Researcher: The target is a GNAT family N-acetyltransferase from Pseudomonas.

Target sequence: MPMHTTEDMLKAEDRTHTFAVLLTEYLKEAFSYKRPAVTLGISPCTVCAKTAKYDLYFRVTPPSALDWESNTLVVSRIGFTQKRRGYGKDLMQFLTGVAPSLPYTHICIEQANLDAKAFGTKLGFTRLGESNNMLASVEEVLKHLR

Starting minibinder sequence: SLEEAREAFYRKMDEKNISLESRQAWYFNGFYVELEGDRLVFHLQGHSFTDKESYEAFARENGLDALLPFADFLQ

Structure prediction before any mutation:
């Protein structure tokens, strides 16, 4: 694993704050909320949003020229109360759309269950080694969102 | 509050001199922290931990030694 500098970690925190603002605006509009419950998580570089309609948890990795696992938005939890409504695909359109603003170049679905693996595969994600983590470049996801 | 718990977690990392390697390890290993009532819950590779010994055993068994310093954050 490459080592990231203290500066890289601070950039990840700054990107995390920016992501939280963008996620707030997205969820307000997508779910017609005034208060979509977006907060910074306890862990560094994390954002969570949990309501009766969704349960979302994100991690932002630091920048790096050495490794594709850096500059990644990690989706640690993705759950929607109403299934098969296109919410997951719509979220991915949001995540790819804001990627240049932060920036990040990859999205990871962390510890994907069977449904999340199927969802990710349709959007161009591939499994990382033998783990349950799924990775895709933002460009690859965009190609599959057509 | 969640905000207060977050600030305390950051402060404790600095006070305990948690290394850059350890702070980075959670980006690549599915580690994250939640507050459940008054206690921290560690999530690591799809498992949940609230006690130091169970967390340490899991981390050691799975080659996640960089995450061991966070064990002192649990009871």
């Amino acid at each position: 694993m490459p080592m990231h500098t203290t500066e890289d970690m601070l950039k990840a925190e700054d990107r995390t704050h920016t992501f939280a603002v963008l996620l707030t605006e997205y969820l307000k509009e997508a779910f017609s909320y005034k208060r979509p419950a977006v907060t910074l998580g306890i862990s560094p570089c994390t954002v969570c949003a949990k309501t009766a309609k969704y349960d979302l948890y994100f991690r932002v990795t630091p920048p790096s020229a050495l490794d594709w696992e850096s500059n990644t938005l990690v989706v640690s939890r993705i759950g929607f109360t109403q299934k098969r409504r296109g919410y997951g695909k719509d979220l991915m359109q949001f995540l790819t759309g804001v990627a240049p603003s932060l920036p990040y170049t990859h999205i990871c679905i962390e510890q994907a269950n069977l449904d999340a693996k199927a969802f990710g595969t349709k959007l161009g994600f591939t499994r990382l080694g033998e783990s349950n983590n799924m990775l895709a470049s933002v460009e690859e996801v965009l190609k599959h969102l057509r | 509050s969640l905000e207060e718990a977050r600030e305390a977690f950051y402060r404790k990392m600095d006070e305990k001199n948690i290394s850059l390697e350890s702070r980075q390890a959670w980006y690549f290993n599915g580690f994250y922290v939640e507050l459940e009532g008054d206690r921290l819950v560690f999530h690591l590779q799809g498992h949940s931990f609230t006690d130091k010994e169970s967390y340490e055993a899991f981390a050691r068994e799975n080659g996640l030694d960089a995450l061991l310093p966070f064990a002192d954050f649990l009871q």

Modeller: All the structures and binding effects here come from computation rather than measurement.

Researcher: With F28N in the binder, is predicted binding tightened or loosened?

Modeller: Seemingly neither. F28, in the binder's second helix, lies against target M1, H4 and E69, while the smaller asparagine only grazes E69. The ring therefore looks dispensable. The starting design remains our template, the best so far.

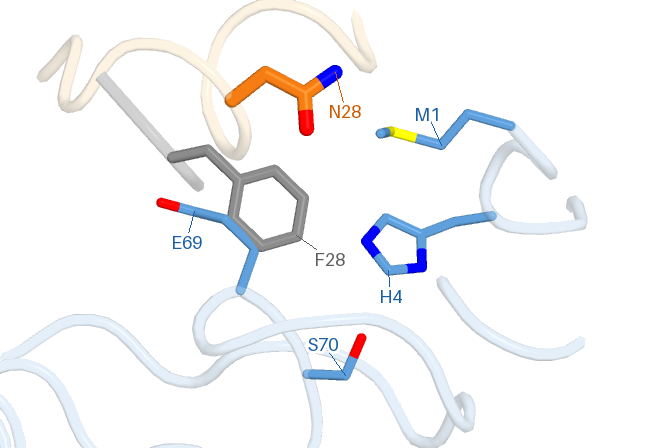
F28N beside target M1, H4, E69 and S70, with the old side chain gray, the new one orange and target residues blue. Throughout, dashed lines are the polar contacts of just the one model drawn; the text counts only contacts that most of the models share.

Researcher: What do Y27R and F28E together do to affinity?

Modeller: Lower it sharply, in the prediction. Binder Y27, also in the second helix, rests on target M9, C45, T61 and P62, and its backbone hydrogen-bonds to R59. The variant has no reliable placement. Charges may suit this largely nonpolar patch poorly, but neither mutation can be blamed individually. Both are dropped.

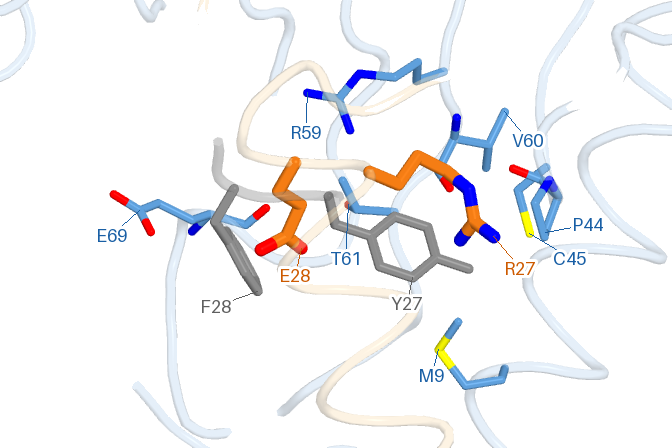
Y27R and F28E laid onto the earlier design's pose, near target M9, C45, R59, T61 and E69.

Researcher: Your verdict on E21V: a help, a hindrance, or neither?

Modeller: Neither, by the predictions. Glutamate and valine at this second-helix position both lean on target M3, which suggests the contact needs no charge. The template keeps E21.

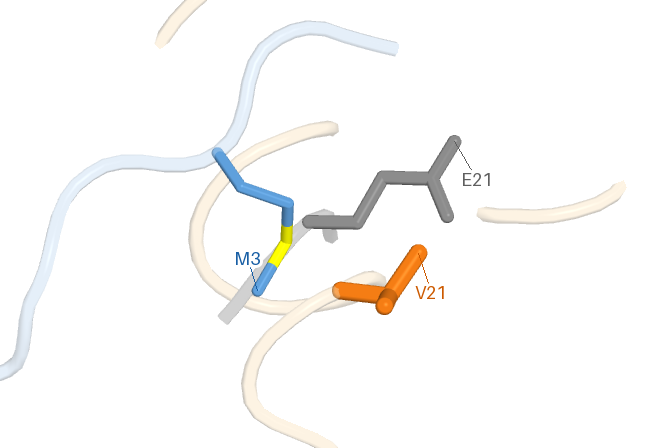
E21V beside target M3.

Researcher: Does R6Y tighten or loosen binding?

Modeller: Loosens it, in the model. R6, in the binder's first helix, forms a salt bridge with target E13, hydrogen-bonds to the G41 backbone and lies along L40, G41 and I42. Tyrosine lacks arginine's positive charge and flexibility, which may be why the variant finds no dependable binding position. R6 stays.

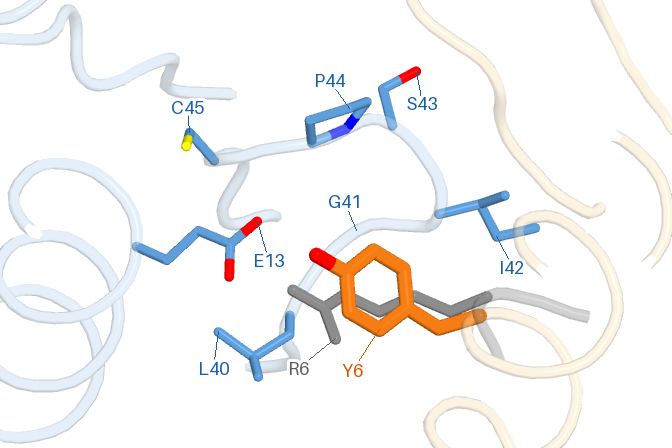
R6Y with target E13, L40, G41 and I42.

Researcher: How does the binder's L40M affect affinity?

Modeller: Predicted affinity holds steady. This leucine, in the binder's second strand, just brushes target I42, and methionine makes no lasting contact. There is apparently little to lose, and the template is unchanged.

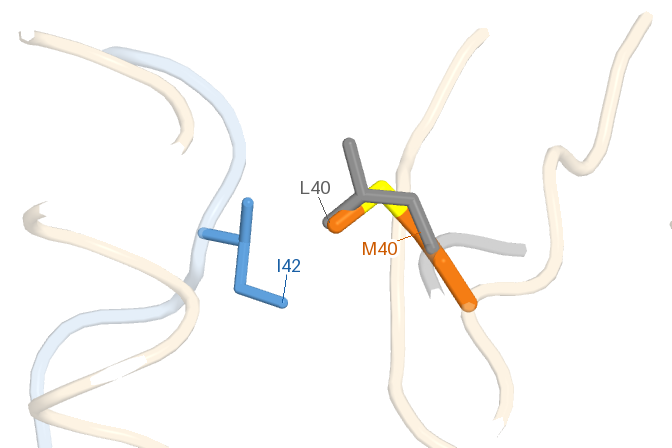
Binder L40M near target I42.

Researcher: Is R6L a help or a hindrance?

Modeller: A large predicted hindrance, and it is discarded. Leucine is hydrophobic, but it can offer neither the salt bridge to target E13 nor the side-chain hydrogen bond to G41. No convincing bound arrangement emerges, so a nonpolar surface alone seems insufficient here.

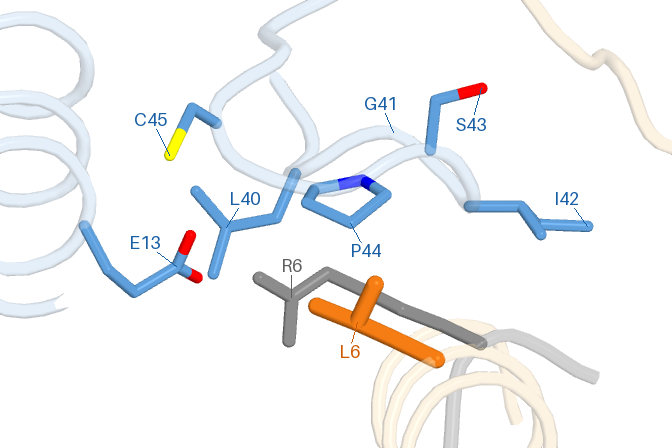
R6L with target E13, L40, G41 and I42.

Researcher: With L2Q, is binding tightened or loosened?

Modeller: Tightened, going by the prediction. Leucine at the start of the binder's first helix simply sits against target I42. Glutamine keeps that contact and adds hydrogen bonds to target T39 and the backbone of L40. Its amide probably helps by engaging polar groups that leucine cannot. L2Q enters the template.

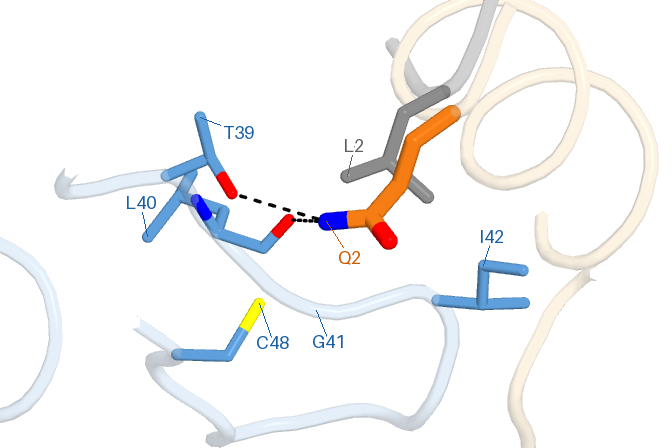
L2Q with target T39, L40, G41 and I42.

Researcher: What does the next step, F9E with Q24M, do to affinity?

Modeller: Predicted affinity falls steeply. Binder F9, in the first helix, covers target I42. Q24, in the second, contacts target M3, H4 and M9 and hydrogen-bonds to the H4 backbone. The variant cannot be placed with confidence. A charge beside I42 could be costly, as could losing the glutamine amide, but this step cannot separate them. Neither is kept.

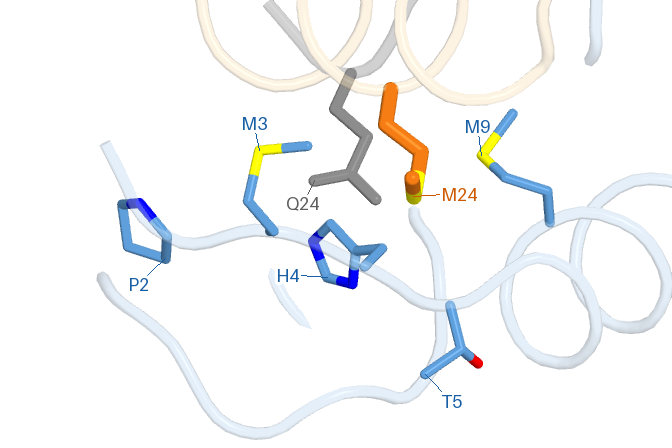
Q24M with target M3, H4 and M9.

Researcher: What is your verdict on F28N combined with E34D?

Modeller: A help, as modelled. Binder position 28 goes from contacting target H4 and E69 to M1 and E69. In the first strand, the shorter D34 retains the salt bridge to target R77 but leaves Y57. Elsewhere, binder W26 gains a backbone hydrogen bond to R59, Y32 settles against R77, and L35 against I42.

The interface may be seating better. F28N alone was neutral on an earlier template, but E34D has no separate test, so the credit goes to the pair. Both carry forward.

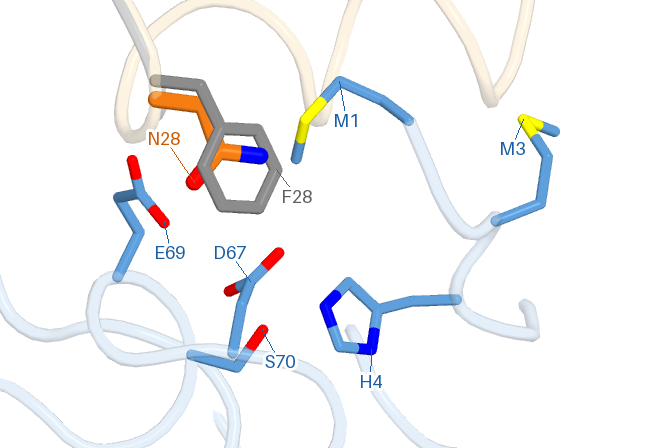
F28N with target M1, H4 and E69.

Researcher: Does Q45R tighten or loosen binding?

Modeller: Loosens it, by the look of the prediction. In this binder loop, both glutamine and arginine only skim target Q111. Binder V33 loses its packing against target S43, hinting at a shift elsewhere, but the local contacts don't explain the decline. Q45 stays.

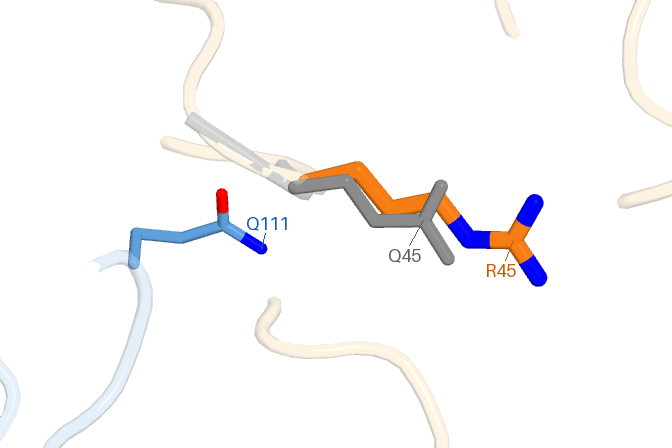
Q45R near target Q111.

Researcher: What does R6E do to affinity?

Modeller: Lowers it greatly, in the model, and leaves no trustworthy pose. In this template, binder R6 lies against target L40, G41 and I42, though the earlier salt bridge is not seen. Glutamate would bring a negative charge near target E13, so repulsion is plausible, perhaps on top of lost packing. The mutation is dropped.

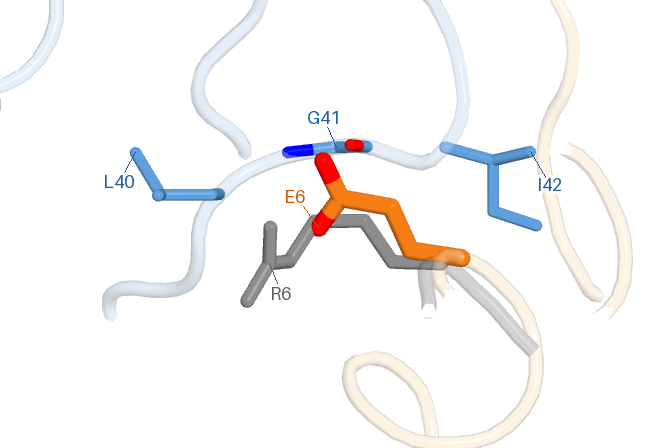
R6E with target L40, G41 and I42.

Researcher: Is W26I a help, a hindrance, or neither?

Modeller: A predicted help. In the binder's second helix, isoleucine rests on target P44 as tryptophan did. The position's backbone hydrogen bond to R59 goes, as does binder L35's contact with I42, while binder N28 gains a hydrogen bond to target H4. A compact hydrophobic group may be enough for the proline, though these mixed changes give no clear cause. W26I joins the template.

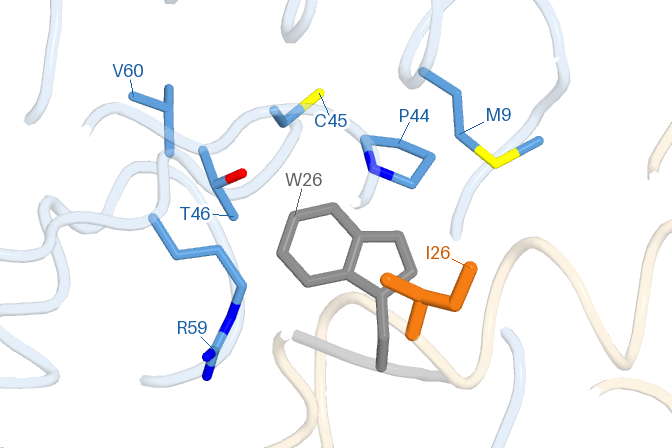
W26I with target P44, C45 and R59.

Researcher: With A5V and G30L together, is binding tightened or loosened?

Modeller: Much loosened, the prediction says. Binder position 5, in the first helix, touches target I42 either way. Loop residue G30 hardly reaches target R59 and E110, whereas leucine presses on E110. Binder Y27 trades target H4 for P44, and F9 loses S43. Extra bulk may displace the binder, or the loop may need glycine's backbone freedom. The mutations share the result, and neither is retained.

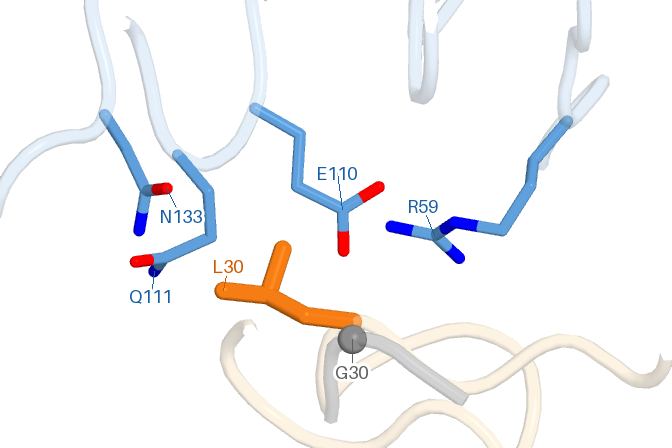
G30L with target R59, E110 and Q111.

Researcher: What does Y27L do to affinity?

Modeller: Raises it, as computed. Leucine keeps tyrosine's contacts with target M9, C45 and P62, along with the backbone hydrogen bond to R59, and exchanges H4 for P44. Binder V33 loses a backbone hydrogen bond to S43, yet the design still improves. A smaller aliphatic group probably fits well among these prolines and sulfur-bearing side chains. The template takes Y27L.

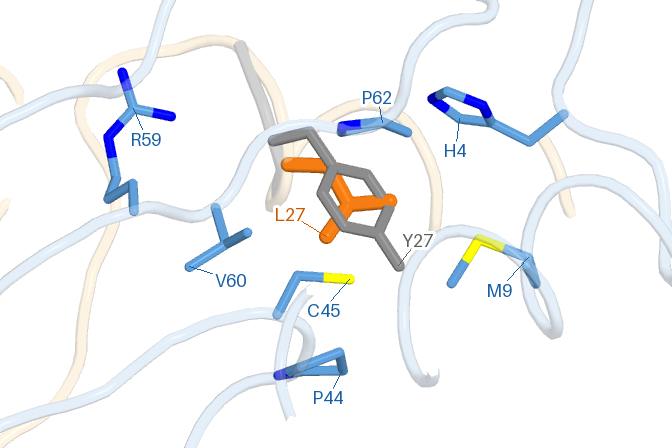
Y27L with target H4, M9, P44, C45, R59 and P62.

Researcher: And your verdict on R6F?

Modeller: A major hindrance to modelled binding. Phenylalanine still contacts target L40 and I42, but the E13 salt bridge and G41 backbone hydrogen bond that binder R6 makes in this template are gone. Since tyrosine, leucine and glutamate also do worse, arginine's charged, hydrogen-bonding tip is probably what matters. R6 remains.

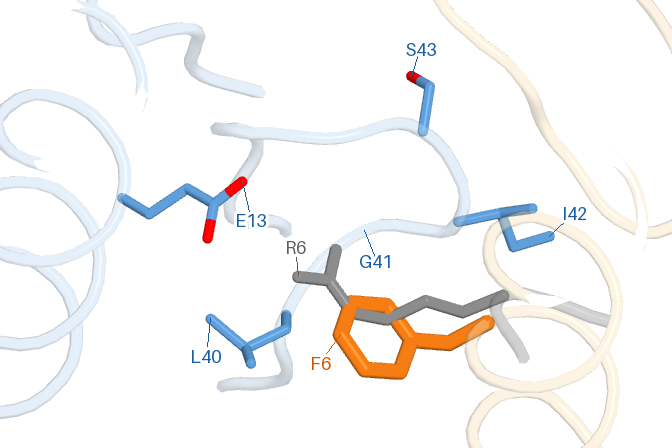
R6F with target E13, L40, G41 and I42.

Researcher: Does V33L tighten or loosen binding?

Modeller: The expectation is looser binding. Either residue in the binder's first strand contacts target I42 and S43 and makes a backbone hydrogen bond to Y57, so the contacts leave the drop unexplained. Valine's beta-branched shape generally suits strands, which may contribute. The template keeps V33.

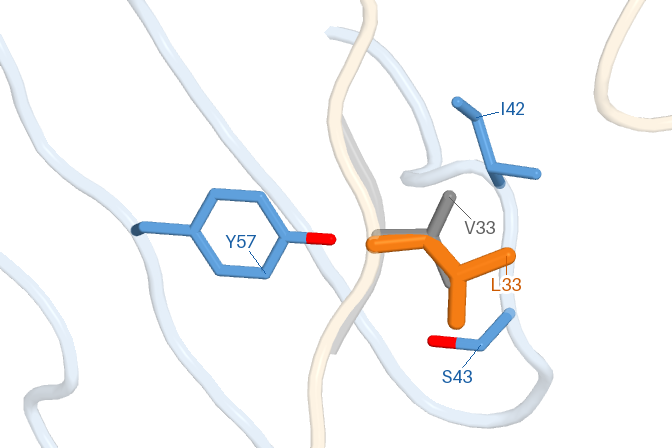
V33L with target I42, S43 and Y57.

Researcher: Which design comes out best overall?

Modeller: The one carrying L2Q, W26I, Y27L, F28N and E34D. It is predicted to bind far better than the starting design, with a confidently modelled interface.

Final sequence: SQEEAREAFYRKMDEKNISLESRQAILNNGFYVDLEGDRLVFHLQGHSFTDKESYEAFARENGLDALLPFADFLQ

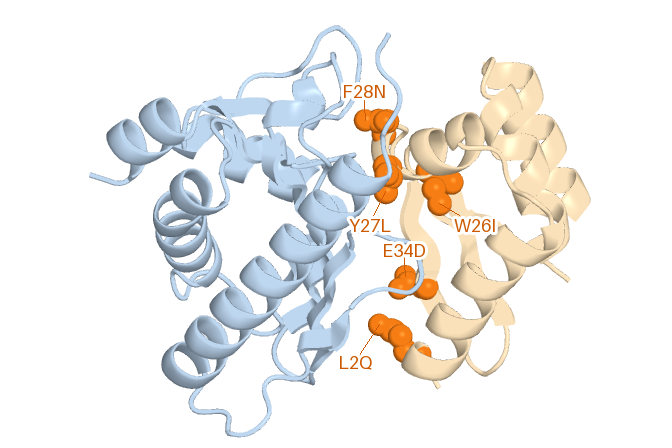
The final complex, with the target pale blue, the binder pale orange and side chains that differ from the start as orange spheres.

Researcher: So what does this target want from a binder?

Modeller: The predictions favor nonpolar cover for the target's I42 to C45 loop, with polar partners around it. Binder A5, F9, V33 and L40 meet I42, while F9, Y10, M13, I26 and L27 gather around P44. Branched aliphatic side chains do better than the original aromatics at 26 and 27, and valine beats leucine at 33.

Among polar positions, they favor arginine at 6 for target E13 and the G41 backbone, and glutamine at 2 for T39 and the L40 backbone. The best design also has Y10 hydrogen-bonding to E13, Y32 and an acidic residue at 34 engaging R77, and backbone bonds from 27 to R59 and from 33 to Y57. Binder positions 21, 28 and 40 look more tolerant.

The predictions argue against replacing R6 or putting arginine at 45. They also disfavor charges at 27 and 28 together, F9E with Q24M, and added bulk at 5 and 30 together, though each of those warnings applies only to the pair.